# Mutations in a minibinder against a probable thioesterase

Target, a probable thioesterase from Pseudomonadota: MARIKIELPDHFAFSTALPIYLSQINYGGHLDNALLLTLVSEARSRYFQSLGYTELDVEGLGIVLADAAVQYRSEAFHGETMVVDMAAEDFNRYGCDLIWRMCDQASGREVARGKSGIVFFDYGKRAIAEVPAAFRARFS

Starting minibinder, 84 residues: GVVMVNLEIIGMMPPEDAIEWFKNLVEEAEGMDDADIASLKKFVAAGQRDLKKRGDKYTPAQKKELQDLINKFKAKIAALEAAQ

Co-folded model of the target and the binder:
């Protein structure tokens, strides 16, 4: 039975480096899987900042996670720096997938990959909104 | 792998869009294994909760379609549990 494969794009235009702090290490001596996802959240914030936005204001709309998939491939440790690559793919009416890959900066070892399904949200209307045309156009 | 779903956001979608979202989850579930059983059970619960809370917003055809999608998740769970 085949497992869902997270397909990566050929090229990531965005990358950011995130050190692992001691508070993020679990009893087993490696980066906690749940806290790994907080690094991905930081990378996502930086991704939108690199485009001139915030997660609360992309053309007047916010970003909300609708779903996520993660494939853990190896462990990460205190003293390592995680490089997170991110790209927007697979646009639909309300959002897209943010495809990401996390690797150790020094060795290139892949620690995890995933995708975060995002949707646009109008906080004023308290409703899901369609992808802003200007945002979508950046990826045409 | 680990799969997460935001049930509150799905409940804000129009019925046709919620159904499309669940169709995409069914497609992803085809490649899931026994490590994903908990996530599949959450997909079942999400669909069942939406039918219970918002059933009057769905046409009869849409209710049937959503129930068929829920049944696909249940069948996948049963297959995975039987293989354990």
């Amino acid at each position: 039975m085949a497992r869902i494969k997270i397909e990566l794009p050929d090229h990531f235009a965005f990358s950011t480096a995130l050190p692992i702090y001691l508070s993020q290490i679990n009893y087993g001596g490696h980066l906690d899987n749940a806290l790994l996802l907080t690094l991905v959240s930081e990378a996502r914030s930086r991704y939108f900042q690199s485009l001139g936005y915030t997660e609360l204001d992309v053309e007047g709309l916010g970003i909300v996670l609708a779903d996520a998939a993660v494939q853990y491939r190896s462990e990460a440790f205190h003293g390592e720096t995680m490089v997170v690559d991110m790209a927007a793919e697979d646009f639909n009416r309300y959002g897209c997938d943010l495809i990401w890959r996390m690797c150790d900066q020094a060795s290139g070892r892949e620690v995890a990959r995933g995708k975060s399904g995002i949707v646009f949200f109008d906080y004023g209307k308290r409703a899901i909104a369609e992808v802003p045309a200007a945002f979508r156009a950046r990826f045409s | 792998g680990v799969v997460m779903v935001n049930l509150e956001i799905i409940g804000m979608m129009p019925p046709e869009d919620a159904i499309e979202w669940f169709k995409n989850l069914v497609e992803e579930a085809e490649g899931m294994d026994d490590a994903d059983i908990a996530s599949l059970k959450k997909f079942v619960a999400a669909g069942q909760r939406d039918l219970k809370k918002r059933g009057d917003k769905y046409t009869p055809a849409q209710k049937k379609e959503l129930q068929d999608l829920i049944n696909k998740f249940k069948a996948k769970i049963a297959a995975l549990e039987a293989a354990q």

The site centred on a target strand. Binder V2, M4 and N6, in the first strand, paired with it through backbone hydrogen bonds to target V70, A68 and A66. Binder I9, M12 and M13 covered a hydrophobic patch formed by target V64, F121 and I128. In the binder's second helix, D17 and E28 formed salt bridges with target R93 and K115, respectively.

All structures and all gains, losses and neutral effects reported here were computed rather than measured.

## Round 1: I9P and E16Q

Versus the starting design, the I9P/E16Q variant was predicted to be the weaker binder. I9, in the first helix, had rested against target V64 and I128, while E16, in the second, had no lasting target contact. The variant could not be placed reliably on the target. Proline may have disturbed the helix, but this round did not separate the mutations. Neither was kept.

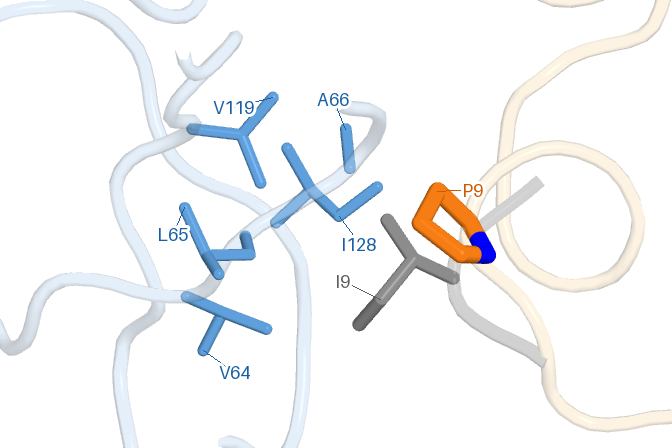
I9P laid onto the earlier pose, with the old side chain in gray, the new one in orange and target V64, L65, A66, V119 and I128 in blue. Throughout, dashed lines are the polar contacts of just the one model drawn; the text counts only contacts that most of the models share.

## Round 2: V3L and M32F

With V3L and M32F, predicted binding stayed about where it was. Strand residue V3 had grazed target A68 and A69, and leucine added only a faint touch on target I4. Loop residue M32 had brushed the target's N-terminus, whereas phenylalanine found no steady partner. Binder M4 gained packing on target A68, but both mutated positions remained peripheral, and the pair was dropped.

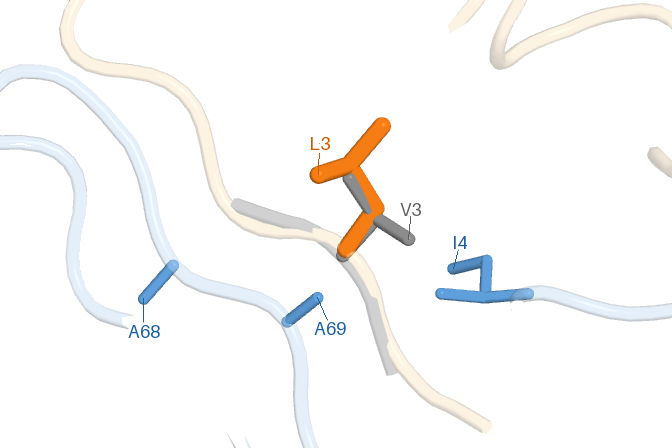
V3L with target I4, A68 and A69.

## Round 3: E28I

Adding E28I to the binder was expected to make little difference to binding. This second-helix position exchanged its salt bridge with target K115 for a light touch on target I4, and binder M12 lost its packing on target I128. The salt bridge apparently contributed little, as is common for exposed charge pairs. The starting design was retained.

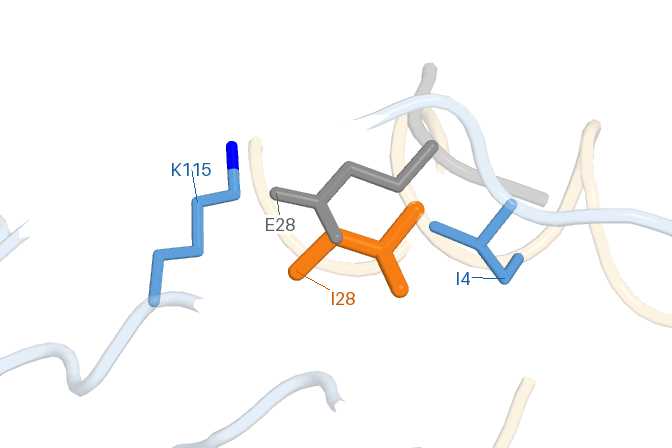
E28I with target I4 and K115.

## Round 4: V2I and E28L

Computed binding after V2I and E28L was about the same. In the strand, I2 preserved the backbone bond to target V70 and added packing against target Y72, while binder M4 settled against target A68. L28 gave up the salt bridge, and binder I9 and M12 stopped packing on target I128. Gains and losses may have cancelled, and neither mutation was kept.

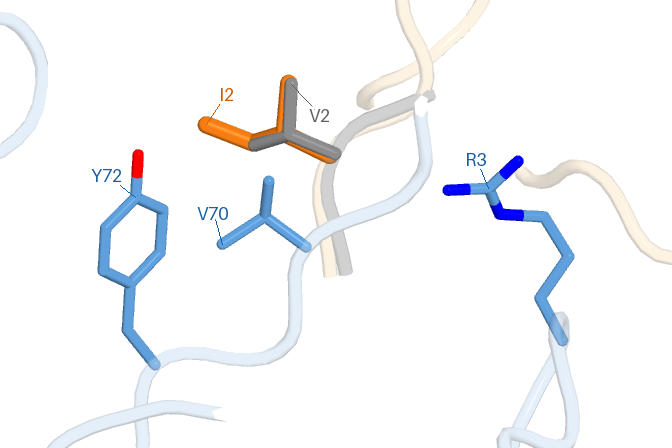
V2I with target R3, V70 and Y72.

## Round 5: E8D and E28I

Versus the best design so far, the E8D/E28I variant was predicted to bind about equally well. First-helix position 8 had no consistent target contact with either acidic residue, and I28 found nothing to replace the salt bridge. Binder M4 gained packing on target A68, and binder I9 lost it on target I128. The charge at 28 again seemed dispensable. The pair was not adopted.

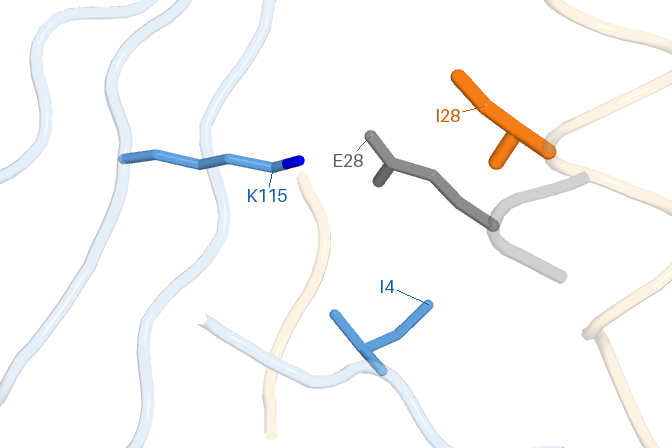
E28I with target I4 and K115.

## Round 6: M32F

With M32F alone, predicted binding got worse. The loop methionine had only skimmed target M1, A2 and I4, and the variant had no dependable bound arrangement. These contacts did not explain why the mutation was harmful alone yet tolerated alongside V3L. M32 was retained.

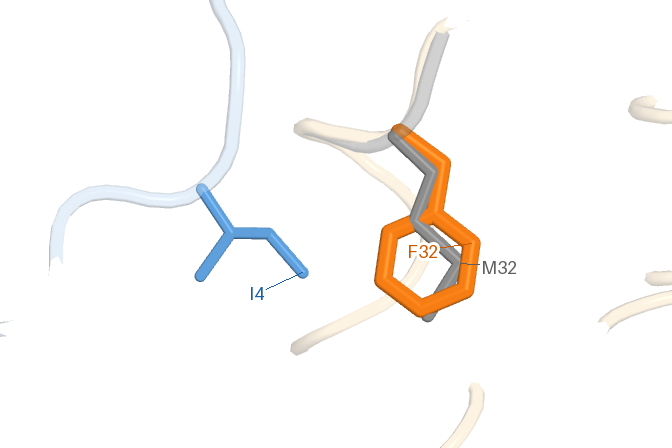
M32F laid onto the earlier pose, with target I4.

## Round 7: W21I

Adding W21I was expected to weaken binding. W21, in the second helix, had lightly touched target A66 and D67, and the variant's placement was uncertain. Removing the large ring may have altered how the helix sat in this particular design, although such light contacts could not establish a cause. The mutation was set aside.

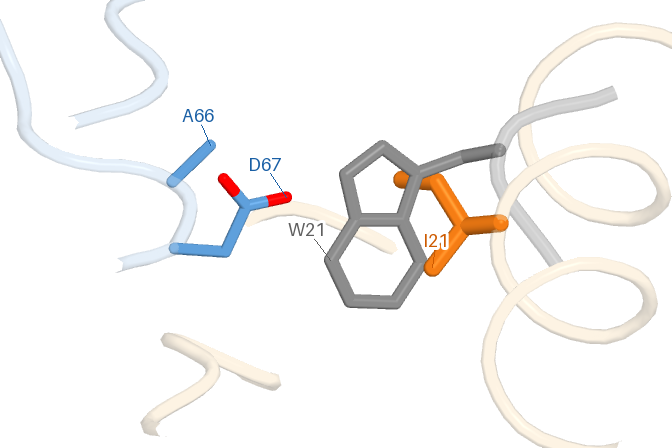
W21I with target A66 and D67.

## Round 8: I9P

Modelled binding after I9P alone was weaker. As in round 1, no reliable complex emerged, so the proline was sufficient for a loss without E16Q. Proline lacks the backbone NH used in helical hydrogen bonds, and it may have both distorted the first helix and removed isoleucine's packing on target V64 and I128. I9 stayed.

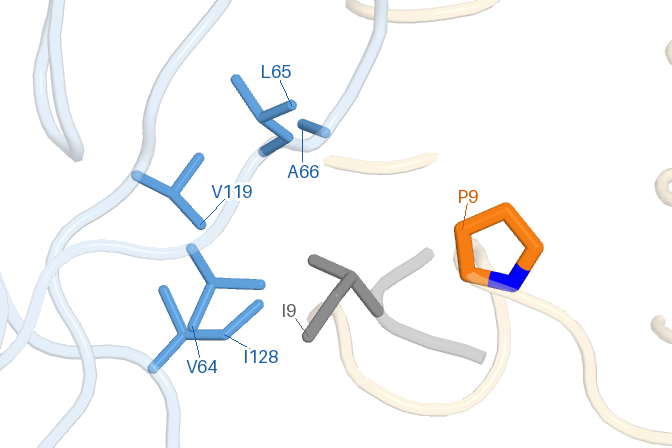
I9P laid onto the earlier pose, with target V64, L65, A66, V119 and I128.

## Round 9: V5M and A29M

Versus the best design so far, the V5M/A29M variant was predicted to bind more weakly. Strand residue V5 had grazed target A66 and D67, and second-helix A29 had no regular target partner. The variant's position on the target was unresolved. Methionine favors strands less than valine and needs more room than alanine, so either mutation could have been responsible. Both were discarded.

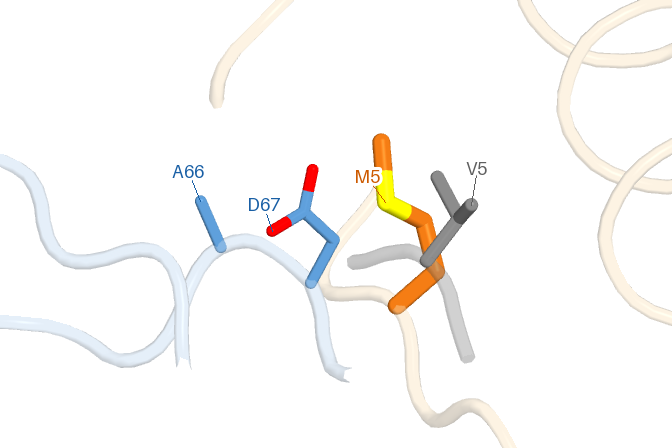
V5M with target A66 and D67.

## Round 10: M4F and W21T

When M4F and W21T were combined, computed binding declined. M4 had supplied a strand-pairing bond to target A68, and W21 had lain beside target A66 and D67. The variant gave no trustworthy arrangement for comparison. Round 7 made the loss of tryptophan a plausible cause, but an effect of M4F could not be excluded. Neither was kept.

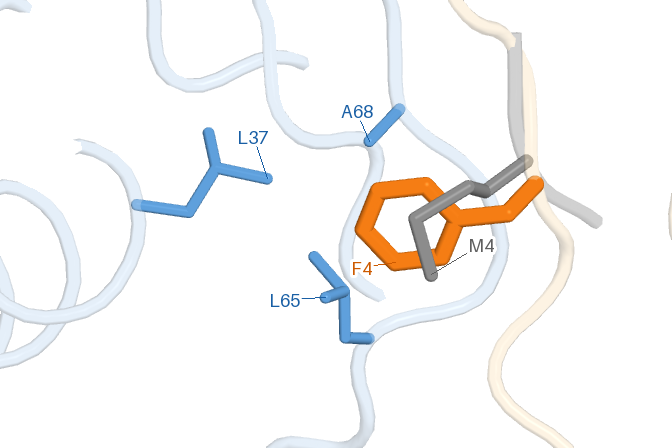
M4F with target L37, L65 and A68.

## Round 11: D17L

Adding D17L was expected to make binding much tighter. In the second helix, aspartate had formed a salt bridge with target R93 and had both hydrogen-bonded to and packed against target Y94. Leucine gave up the polar bonds and lay against target Y94 and I128. Binder P14 gained packing on the same residues, as did binder M4 on target A68, although binder I9 left target I128 and binder E28 lost its salt bridge.

This largely hydrophobic surface probably suited leucine better than a charge that must shed water to approach it. D17L was carried forward.

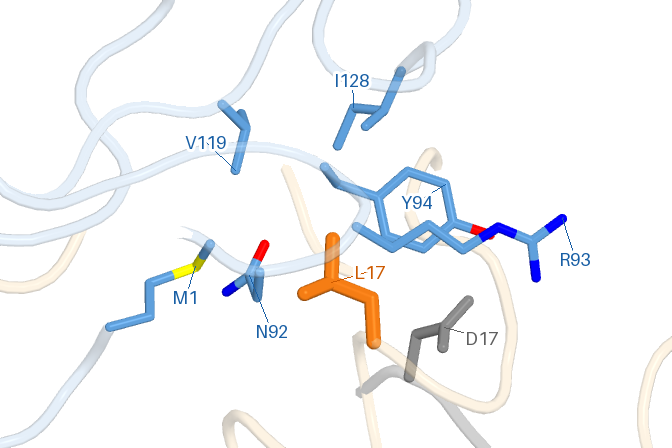
D17L with target M1, N92, R93, Y94, V119 and I128.

## Round 12: W21I and E28I

Predicted binding after W21I and E28I was stronger than with D17L alone. In that design, W21 had packed on target A66 and hydrogen-bonded to target D67, while E28 had bonded to the backbone of target I4. Now I21 rested on target D67, and I28 on target I6, A69 and K115. Binder L17 and L25 gained packing on target V119 and D67, respectively, while binder V3, M12 and P14 lost some.

In the starting design, W21I had been unfavorable and E28I neutral. Their benefit here may have come from a reseating of the second helix that depended on both together, on L17, or on all three. Both were carried forward.

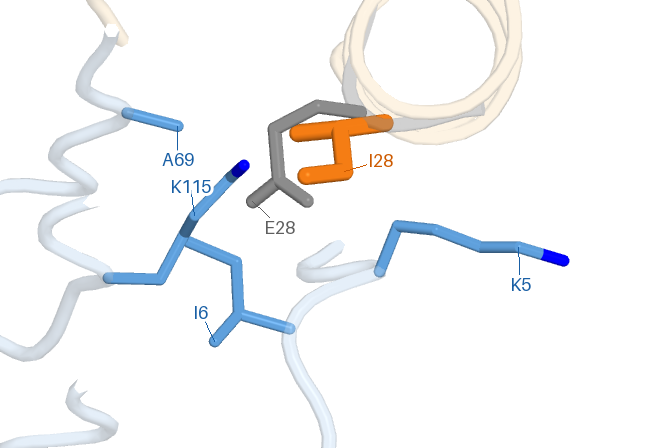
E28I with target K5, I6, A69 and K115, the old binder laid onto the new pose.

## Round 13: F43V

Versus the best design so far, the F43V variant was predicted to be a far stronger binder. Neither side chain at this third-helix position made steady contact with the target. Elsewhere, binder V2, M32 and D33 gained packing on target V70, Q71 and A2, respectively, and binder E16 lost its contacts with target R93 and Y94. The effect was presumably indirect, with the smaller residue letting the binder repack. F43V was carried forward.

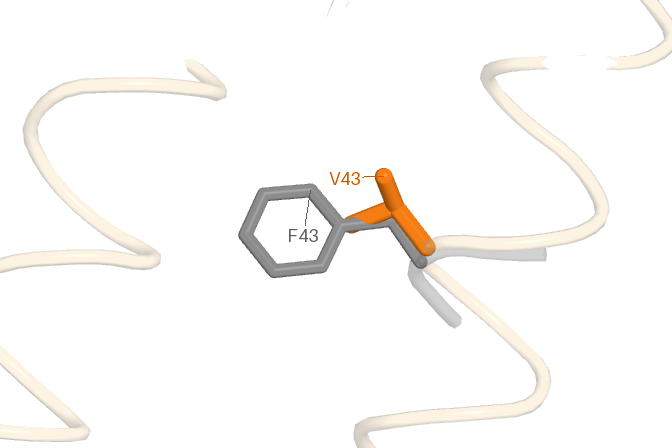
F43V, with no target residue close enough to be drawn.

## Round 14: E27I

With E27I, modelled binding stayed roughly level. The second-helix glutamate had only brushed target K5, and isoleucine found no lasting partner, suggesting that there was little here for a hydrophobic group to cover. Binder N24 lost its hydrogen bond to target K115, and binder D33 its packing on target A2. E27 was retained.

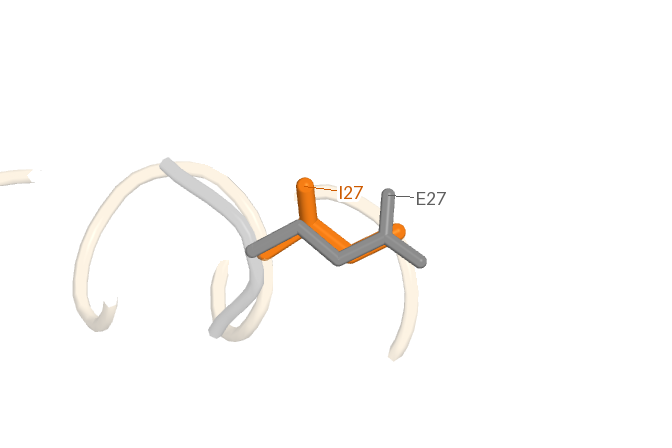
E27I, with no target residue close enough to be drawn.

## Round 15: N24I

Adding N24I was expected to make binding much weaker. N24, in the second helix, had hydrogen-bonded to target K115, whereas isoleucine made no steady contact. Binder V2 and M32 also lost their packing on target V70 and Q71, though binder E16 regained a bond to target Y94. Because the bond to target K115 had disappeared harmlessly in round 14, a wider shift of the interface probably contributed. N24 stayed.

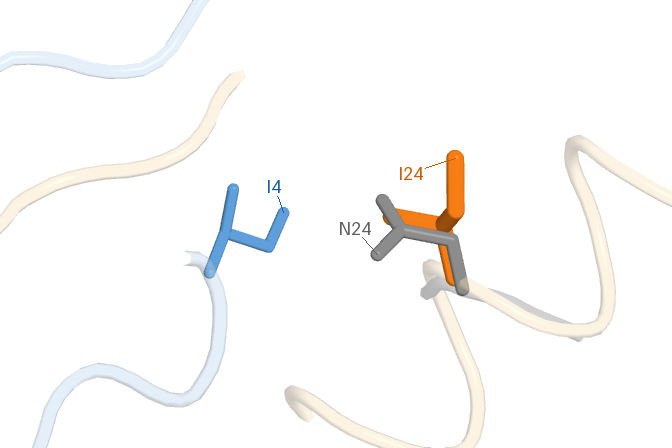
N24I with target I4, the old binder laid onto the new pose.

## Round 16: L17F

Computed binding after L17F was essentially unchanged. Leucine had packed against target Y94, and phenylalanine kept that contact while also reaching target R93. This second-helix position appeared to accept either hydrophobic residue, with no reward for extra bulk. L17 was retained.

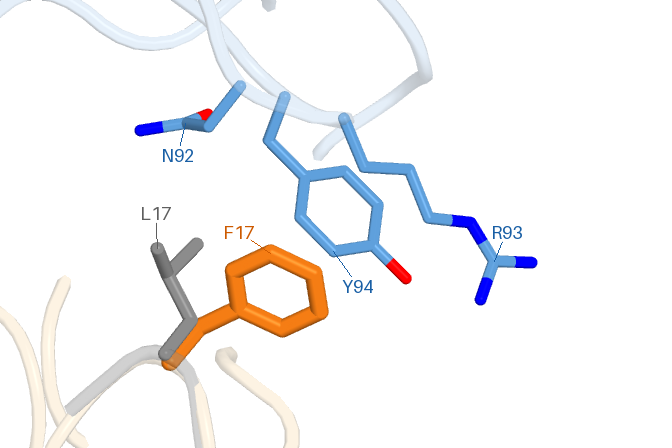
L17F with target N92, R93 and Y94.

## Round 17: M4Y

Versus the best design so far, the M4Y variant was predicted to be a comparable binder. Tyrosine preserved the strand's backbone bond to target A68 and added packing on target D67 and A68. Binder E16 and E20 also gained contacts with target Y94 and N92, respectively. The lack of benefit suggested that backbone pairing mattered more here than extra packing. M4Y was not adopted.

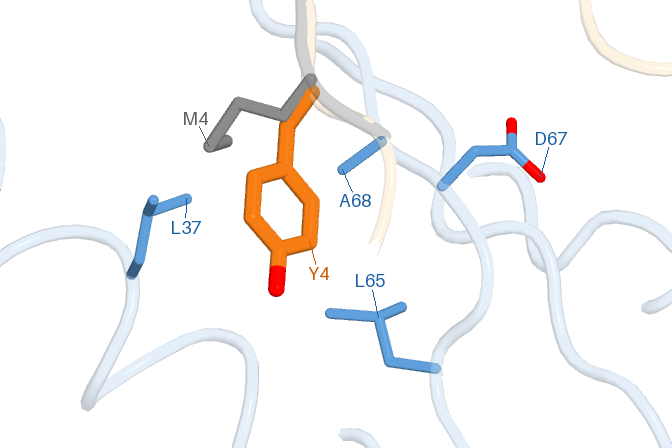
M4Y with target L37, L65, D67 and A68.

## The design with D17L, W21I, E28I and F43V

The best design overall came from round 13 and was predicted to bind far better than the start, with a confidently modelled interface.

Final sequence: GVVMVNLEIIGMMPPELAIEIFKNLVEIAEGMDDADIASLKKVVAAGQRDLKKRGDKYTPAQKKELQDLINKFKAKIAALEAAQ

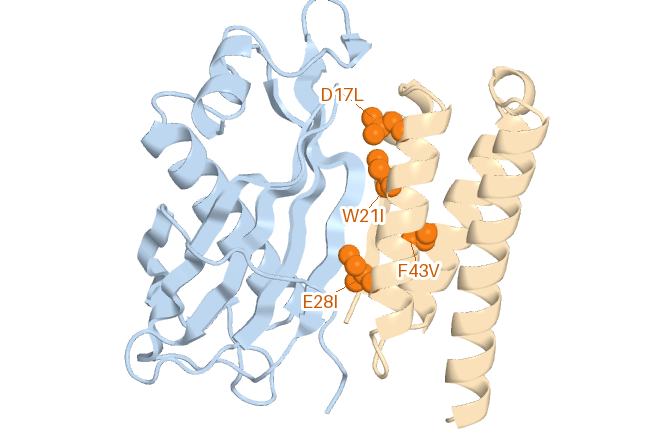
The whole final complex, with the target in pale blue, the binder in pale orange and the side chains that differ from the start as orange spheres.

## What the target wants from a binder

The predictions favored a strand whose positions 2, 4 and 6 paired with the backbone of target V70, A68 and A66. Beside it, nonpolar binder I9 and M12 covered target V64, A66 and F121, while binder P14 and a hydrophobic residue at 17, leucine or phenylalanine, met target Y94.

Further along the second helix, they favored isoleucines at 21 and 28, introduced together in the presence of L17, the first against target D67 and the second against target I6, A69 and K115. Between them, polar N24 was strongly preferred to isoleucine. Away from the interface, valine was strongly preferred to phenylalanine at 43.

The predictions argued against proline at 9, aspartate at 17 despite its salt bridge, the V5M/A29M pair, and M32F or W21I made alone in the starting design. Added hydrophobicity was not a general remedy, and its predicted value depended on the target surface opposite and on the surrounding binder residues.